Minibinder substitutions against phosphomevalonate dehydratase small subunit

Target, phosphomevalonate dehydratase small subunit: MKLKGRKIVGGKAEGEVIVSRKPLSFLGGVDPETGIVTDAESDIRGQSIAGKILVFPRGKGSTVGSYVIYALKKNNKAPKAIIVGEAETIVATGAIISDIPMVDGVDVSKLKTGMKVRVDADSGEVEILEDGE

Starting minibinder: EPMEEFLEKYENIEDEEERKEFLEELKEIFERLKEKIEEMKKKGRSFNYKLLNYMKRMLREALEIFGGIDEEFYELFKDFR

Modelled complex:
């Protein structure tokens, strides 16, 4: 099954999906040294986004979140790609400066934690490879 | 204001070495931001115009705030429009 979205940052990635069903905050919500989600309101609190295909509906919180995304990249704890329902400037800027492939406008309700997907952000395509069951 | 929270974070770092490291990371971030802004403008990319304007404002505000704190920051970005 293929999902279609809009290119925010080009590139290709393939890997295991982690889905936050709630808006995700990076400043105060993700530890830049470990990639572990620490936001008390997050449904994936305690899980690592490092090396995953990170999916969430939209970002929330501080503009410093762009810095947190860059710090994740420098620490080798960034996601391989970001898929969102709607890109907002904080996360998009972070992904742009970190060269993290990113797509928005995707029906994120079709994605589940544990799926394997292939992201082609250059074309805006997300292909589900394995359902994770 | 994009940069207000960055200033708060900078001012709240108690350790002198940690403050210097944060400032060096900001220089790296804003150099990359400048590069990406120029790429988007030069190539006529299809990025959201709203996003490009946000990134420009972010860099201009960073120059106003951290250019007054650090001479190297000012010199790196003083010519940005």
């Amino acid at each position: 099954m293929k999902l279609k979205g809009r290119k925010i940052v080009g590139g290709k990635a393939e890997g295991e999906v982690i889905v936050s069903r709630k808006p995700l905050s990076f400043l105060g919500g993700v530890d830049p040294e470990t990639g572990i989600v620490t936001d008390a309101e997050s449904d994936i609190r305690g899980q690592s986004i490092a090396g995953k295909i990170l999916v969430f509906p939209r970002g929330k919180g501080s503009t410093v979140g762009s810095y947190v995304i860059y710090a994740l990249k420098k620490n080798n704890k960034a996601p391989k790609a970001i898929i969102v329902g709607e890109a907002e400037t904080i996360v998009a800027t972070g992904a742009i400066i970190s060269d993290i492939p990113m797509v928005d406008g995707v029906d994120v309700s079709k994605l589940k934690t544990g799926m394997k997907v292939r992201v082609d952000a250059d074309s805006g395509e997300v292909e589900i490879l394995e359902d994770g069951e | 204001e994009p940069m207000e929270e960055f200033l708060e974070k900078y001012e709240n770092i108690e350790d002198e070495e940690e403050r210097k490291e944060f400032l060096e990371e900001l220089k790296e971030i804003f150099e990359r931001l400048k590069e990406k802004i120029e790429e988007m403008k030069k190539k006529g990319r299809s990025f959201n115009y709203k996003l490009l304007n946000y990134m420009k404002r972010m860099l201009r505000e960073a120059l106003e705030i951290f250019g007054g704190i650090d001479e190297e920051f000012y010199e790196l970005f003083k010519d940005f429009r």

All structures and effects on binding were computed rather than measured, so they may be mistaken.

Mutant 1. Leu51Arg, in helix 3 of the binder, scored far below the starting design, which served as the reference. Leu51 had rested against target Thr89, Ala92 and Ile96, a largely nonpolar patch. The mutant could not be placed on the target with confidence, so its contacts were unknown. A likely cause was the cost of burying a charged group where leucine had fitted. The substitution was dropped.

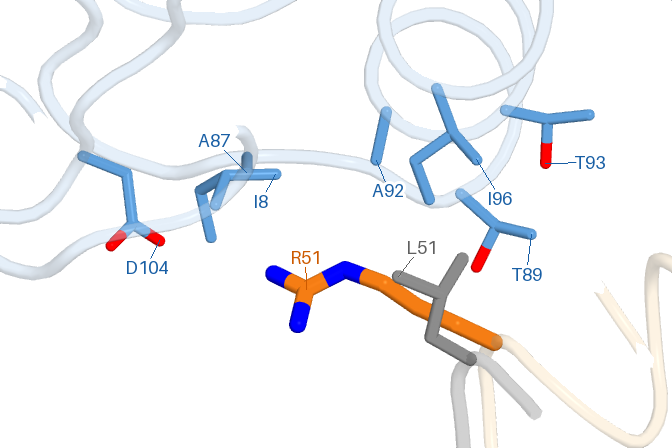
Binder Leu51Arg, with the old side chain in gray, the new one in orange, and target residues including Thr89, Ala92 and Ile96 in blue. In every panel, a dashed line is a polar contact in that particular model; only those that persist from model to model count as bonds in the text.

Mutant 2. Phe6Tyr, in binder helix 1, ranked better than the reference. Phenylalanine had packed against target Val64 and Tyr67. Tyrosine kept those contacts, added packing against target Thr63 and formed a hydrogen bond to that residue's backbone. The added hydroxyl apparently supplied a polar anchor without sacrificing the fit of the ring. This mutant became the reference.

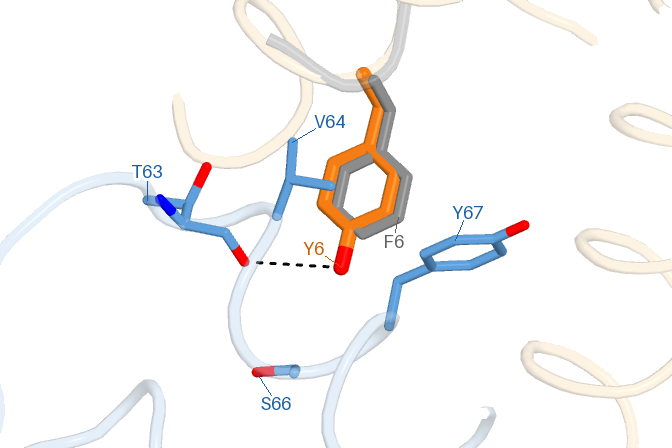
Binder Phe6Tyr beside target Thr63, Val64, Ser66 and Tyr67.

Mutant 3. Tyr6Arg was predicted to weaken binding greatly. Arginine still lay against target Val64 and Tyr67 but lost the hydrogen bond and packing with Thr63. Nearby, binder Pro2 lost its hydrogen bond to target Thr63, and binder Glu5 lost part of its hold on target Ser62 and Thr63. New packing by binder Pro2, Met3 and Met58 did not compensate. A flexible, charged chain probably seated helix 1 less well than a ring, and Tyr6 was retained.

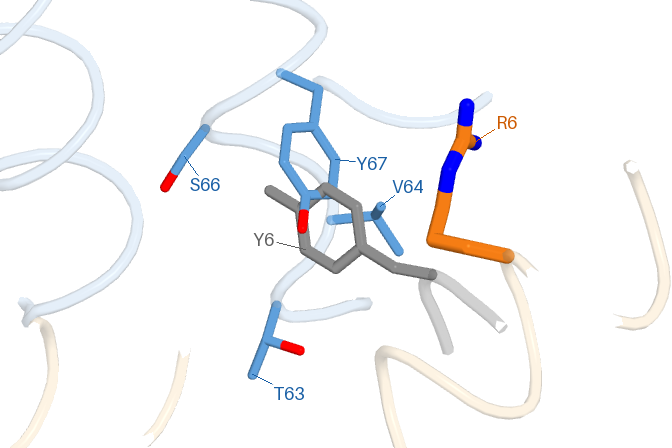
Binder Tyr6Arg with target Thr63, Val64 and Tyr67.

Mutant 4. Glu25Phe, in binder helix 2, had a negative predicted effect. Glutamate had both hydrogen-bonded to target Tyr67 and packed against it. Phenylalanine spread over target Tyr67, Tyr70, Ala71 and Lys74 but could not make the hydrogen bond. Binder Leu26 also reached target Tyr67, while binder Tyr6 lost its bond and packing with target Thr63. Broader nonpolar contact seemed a poor exchange for these specific interactions, and the reference stood.

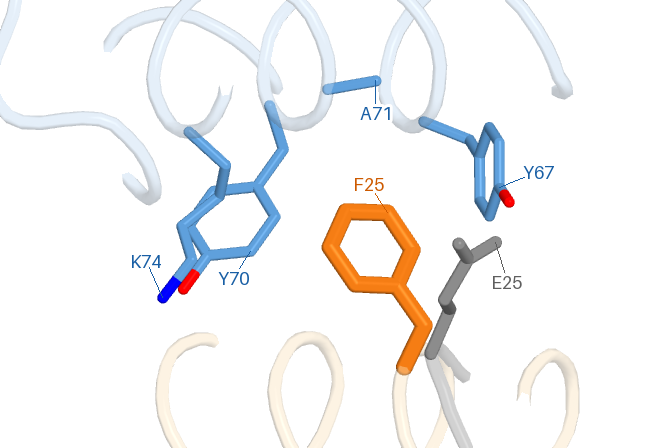
Binder Glu25Phe near target Tyr67, Tyr70, Ala71 and Lys74.

Mutant 5. Tyr6Phe with Tyr54Glu ranked far worse than the reference. Returning to phenylalanine removed the contacts between binder position 6 and target Thr63. In helix 3, Glu54 still touched target Thr89, but it put a charge where an aromatic ring had been. Mutant 2 had already favored tyrosine at position 6, so the reversal probably explained some of the loss, and Glu54 may have added to it. Neither substitution was kept.

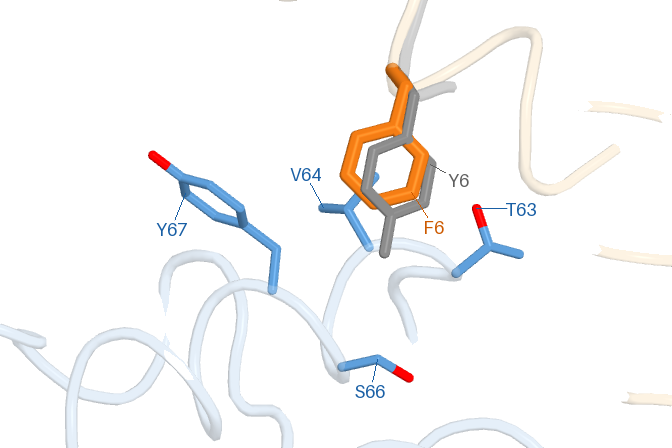
Binder Tyr6Phe alongside target Thr63, Val64 and Tyr67.

Mutant 6. For Lys36His in helix 2 and Leu51Met in helix 3, the predicted effect was strongly negative. Histidine stayed against target Ile96 but lost the lysine's salt bridge to target Asp99, as might be expected of a shorter, mostly neutral side chain. Methionine kept contact with target Thr89 and Ala92 but not Ile96. Either loss could have mattered, and extra packing by binder Ile29 and Met58 did not rescue the pair, which was discarded.

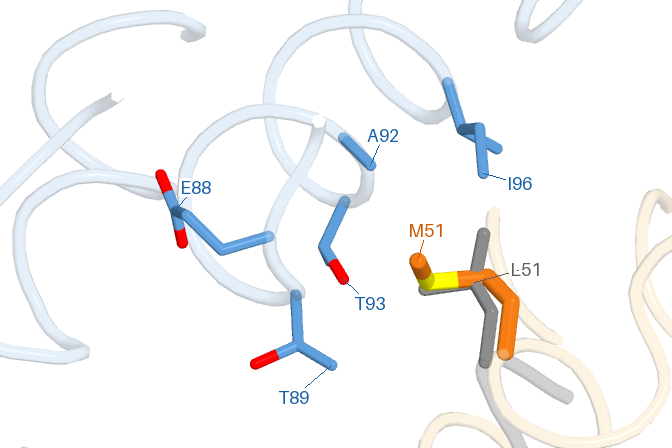
Binder Leu51Met among target Thr89, Ala92, Thr93 and Ile96.

Mutant 7. Lys9Glu and Glu28Gln together scored far below the reference. Lys9, in helix 1, had only grazed target Val64 and Tyr67, and glutamate there made no lasting contact. In helix 2, the salt bridge from Glu28 to target Lys74 became a hydrogen bond from neutral glutamine. The lost charge pairing may have been costly, as may a new acid near binder Glu5, but the effects could not be separated. The reference was unchanged.

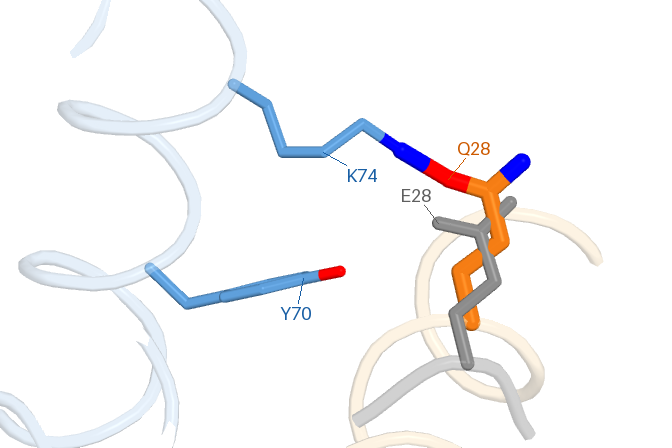
Binder Glu28Gln with target Tyr70 and Lys74.

Mutant 8. Phe47Trp, in the binder loop before helix 3, ranked about level with the reference. Phe47 had no consistent target contact in the reference model, whereas the larger tryptophan reached target Ile8. That contact brought no clear predicted benefit, which suggested that extra bulk in this loop added little. Phenylalanine was retained.

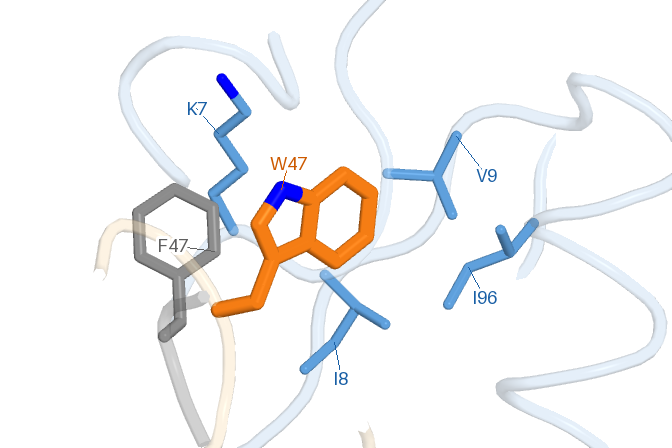
Binder Phe47Trp near target Lys7, Ile8, Val9 and Ile96.

Mutant 9. Glu5Thr combined with Tyr54Gln was predicted to bind much more weakly. Glu5, in helix 1, had hydrogen-bonded to target Ser62 and Thr63, including the Thr63 backbone. The shorter threonine merely packed against target Val64. Binder Tyr6 also lost target Thr63, and binder Phe22 lost target Tyr67. Gln54 stayed on target Thr89 and gained a hydrogen bond to it. The contacts pointed toward position 5, although neither substitution was tested alone. Both were dropped.

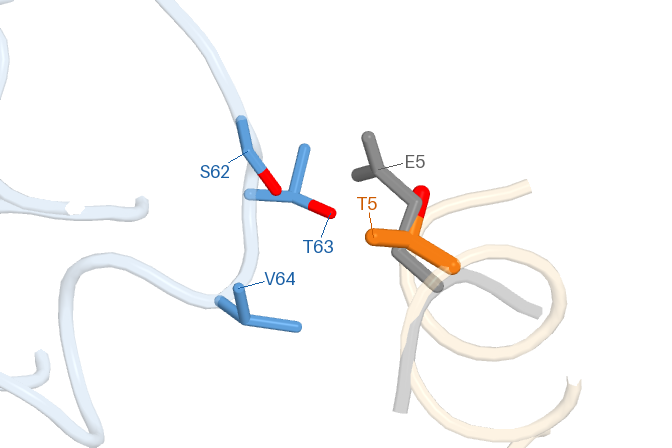
Binder Glu5Thr beside target Ser62, Thr63 and Val64.

Mutant 10. Pro2Leu with Lys42Arg left predicted binding essentially unchanged. Position 2, near the binder's amino terminus, hydrogen-bonded to target Thr63 through its backbone, and leucine preserved that bond. Position 42, in helix 2, made no persistent target contact as either lysine or arginine. The result was consistent with neither side chain carrying much of the interface, and the reference stayed in place.

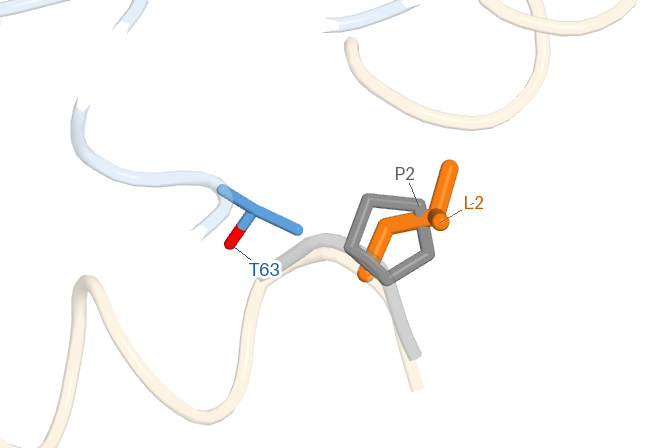
Binder Pro2Leu next to target Thr63.

Mutant 11. Tyr6Gln ranked far worse than the reference. Glutamine kept contact with target Tyr67 but gave up Thr63 and Val64. Binder Pro2 lost its bond to target Thr63, and binder Glu5 let go of target Ser62. Binder Met3, Phe30 and Met58 gained contact with target Tyr67 without offsetting the loss. As with arginine, the ability to form hydrogen bonds seemed insufficient without the ring. The substitution was not kept.

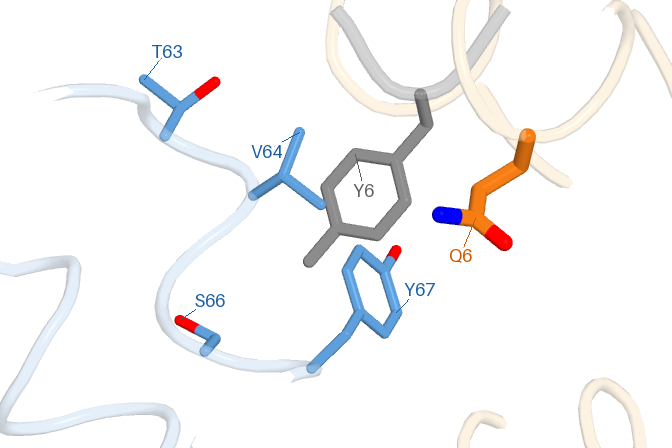
Binder Tyr6Gln with target Thr63, Val64, Ser66 and Tyr67.

Mutant 12. Glu5Leu and Met58Arg had a large negative predicted effect. Leucine touched target Val64, but its side chain could not replace the glutamate's hydrogen bonds to Ser62 and Thr63. The bonds from binder Pro2 and Tyr6 to target Thr63 disappeared as well. Position 58, in helix 3, traded a faint contact with target Thr93 for a faint one with Tyr67. The disrupted polar network was a plausible cause, though the new arginine could also have contributed. The pair was set aside.

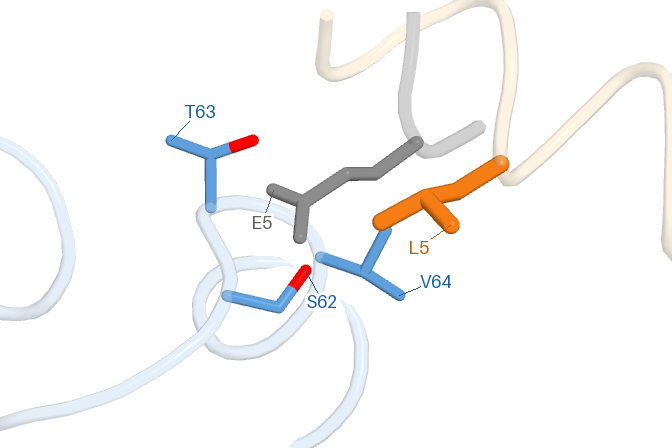
Binder Glu5Leu near target Ser62, Thr63 and Val64.

Mutant 13. Glu5Tyr paired with Tyr54Ser scored far below the reference. No reliable binding arrangement emerged, so new contacts could not be assigned. The substitutions removed the carboxylate that had bonded to target Ser62 and Thr63, along with the tyrosine that had covered target Thr89. Disturbing both helix 1 and helix 3 may have left too little to orient the binder. Neither was carried forward.

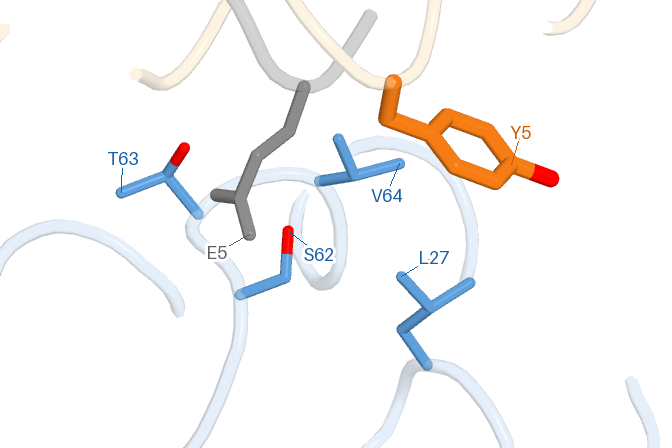
Binder Glu5Tyr with target Leu27, Ser62, Thr63 and Val64.

Mutant 14. Glu28Gly was predicted to weaken binding. Glutamate had formed a salt bridge with target Lys74, and glycine offered no stable contact in its place. Together with mutant 7, this suggested that a negative charge was useful here. Glycine also tends to destabilize helices, so some of the cost may have arisen within binder helix 2. Glu28 was retained.

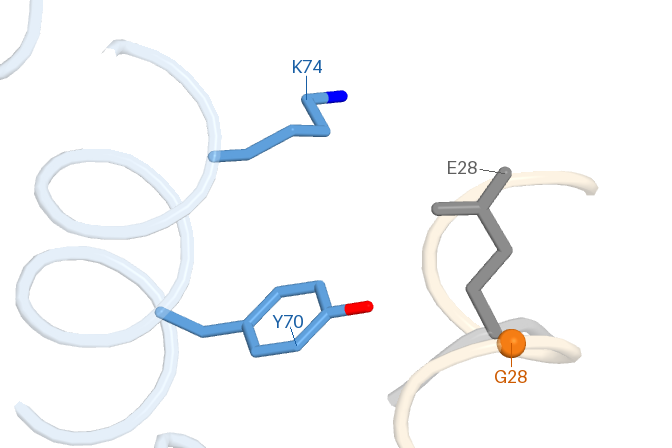
Binder Glu28Gly beside target Tyr70 and Lys74.

Mutant 15. With Tyr6Ser and Asn48Tyr, the design ranked far worse. The small serine reached only target Val64, and the binder shifted on the target. Binder Pro2 lost its bond to target Thr63 and binder Glu5 lost target Ser62, while helix 2 gained packing on target Thr93, Ile96 and Ile97. In the binder loop, Asn48 had brushed target Arg6, and tyrosine found no regular partner. The pattern resembled other losses of the ring at position 6, though a cost from Tyr48 remained possible. Both were discarded.

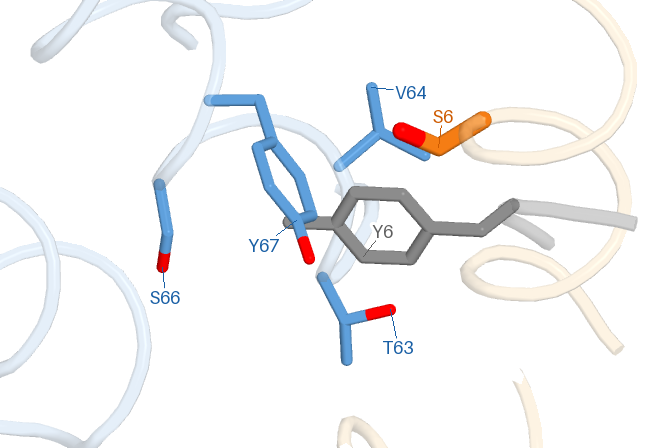
Binder Tyr6Ser near target Thr63, Val64 and Tyr67.

Mutant 16. The predicted effect of Lys9Trp with Tyr54Arg was strongly negative. Tryptophan packed against target Val64, which lysine had only skimmed. Arg54, however, kept just a marginal contact with target Thr89, and neighboring binder Leu51 lost its packing on target Thr89 and Ile96. A loosened helix 3 may have outweighed any gain in helix 1, but neither substitution was isolated. The reference stood.

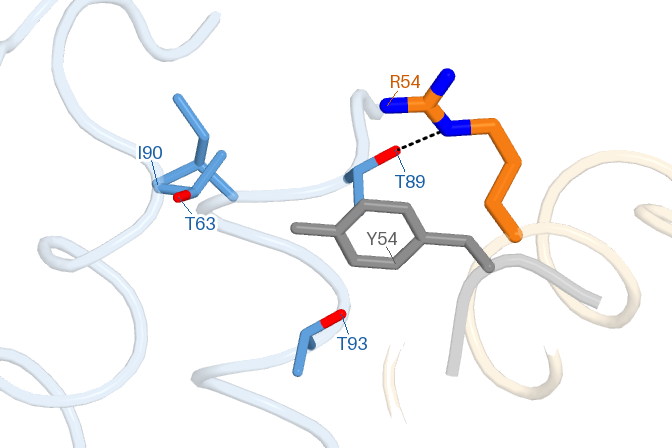
Binder Tyr54Arg among target Thr63, Thr89, Ile90 and Thr93.

Mutant 17. Lys9Tyr with Ile29Met scored above the reference. Tyr9 replaced the lysine's glancing contacts with packing against target Leu27 and Val64. In helix 2, Met29 kept the isoleucine's contacts with target Tyr67 and Tyr70 and extended to Ile97. Binder Glu5 lost its hydrogen bond to target Ser62 but held on to Thr63. Both new side chains plausibly improved the coverage of nonpolar surface, and the credit could not be divided. This mutant became the reference.

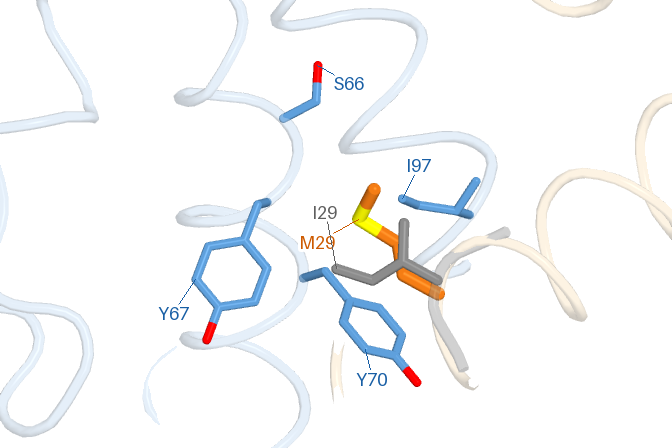
Binder Ile29Met with target Ser66, Tyr67, Tyr70 and Ile97.

Mutant 18. Leu59Met, in binder helix 3, scored about the same as the new reference. Neither leucine nor methionine made sustained contact with the target. An exchange between similarly sized hydrophobic residues outside the interface was apparently tolerated, but it offered no advantage and was not adopted.

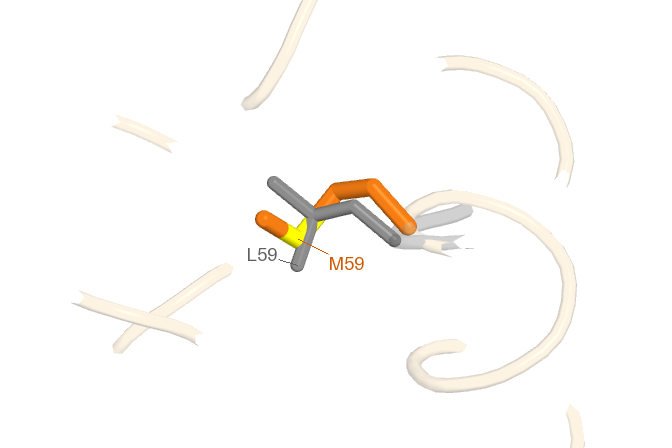
Binder Leu59Met, with no target residue close enough to be drawn.

Mutant 19. Asn48Leu together with Leu59Met was predicted to weaken binding greatly. Since Leu59Met alone had been neutral, the loss pointed to Asn48Leu, by itself or in combination. Asn48 had lightly touched target Ile8, leucine made no consistent contact, and binder Met58 gained packing on target Thr93. These small changes did not explain the result. Asparagine may have supported the shape of the loop before helix 3. The pair was dropped.

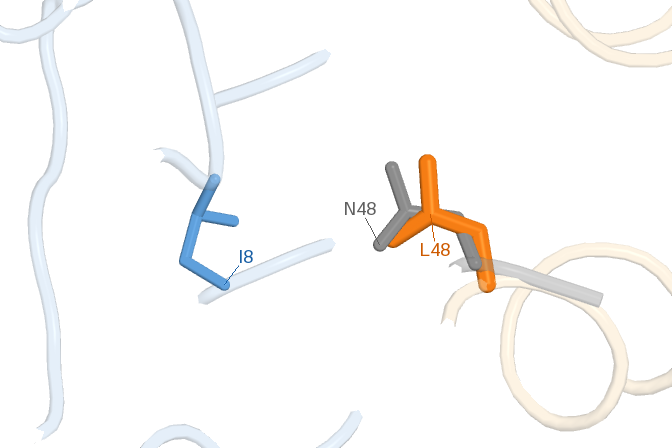
Binder Asn48Leu near target Ile8.

The best design was mutant 17, which carried Phe6Tyr, Lys9Tyr and Ile29Met. It ranked far better than the starting design, and its interface was predicted with confidence.

Final minibinder: EPMEEYLEYYENIEDEEERKEFLEELKEMFERLKEKIEEMKKKGRSFNYKLLNYMKRMLREALEIFGGIDEEFYELFKDFR

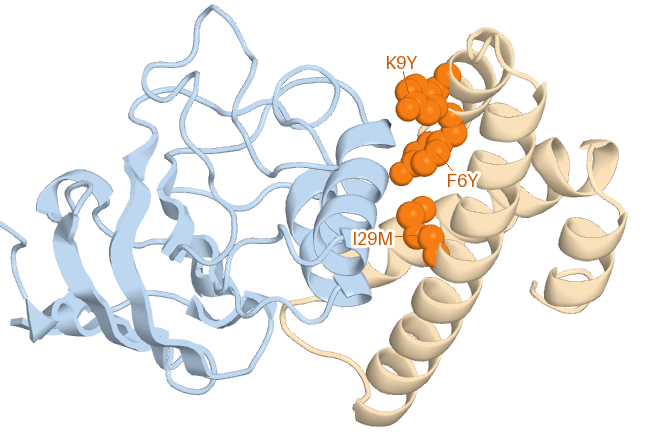
The whole final complex, with the target in pale blue, the binder in pale orange and the side chains that differ from the start as orange spheres.

The predictions favored a binder that combined hydrogen bonds around target Thr63 with close packing on target Val64 and Tyr67. In helix 1, this meant glutamate at position 5 and tyrosine at position 6, whose ring and hydroxyl both appeared useful. Position 2 contributed through its backbone and tolerated leucine. Binder Tyr9 and Met29 were favored as a pair, extending the packing to target Leu27 and Ile97.

Along helix 2, the preferred design placed complementary charges around the nonpolar contacts of Phe22, Met29 and Leu33. Binder Glu25 and Glu28 paired with target Lys74, with Glu25 also hydrogen-bonded to target Tyr67, while binder Arg32 and Lys36 paired with target Asp99. In helix 3, it kept hydrophobic or aromatic side chains, Leu51, Tyr54 and Met55, over the patch formed by target Thr89, Ala92 and Ile96.

The predictions disfavored nonaromatic residues at binder position 6, arginine at 51, phenylalanine at 25 and glycine at 28. Replacements of binder Glu5, Lys36, Asn48 and Tyr54 also fared poorly, although they were tested only in pairs. Added packing was not enough by itself, and it was favored only when the hydrogen bonds to target Thr63 and the salt bridges were preserved.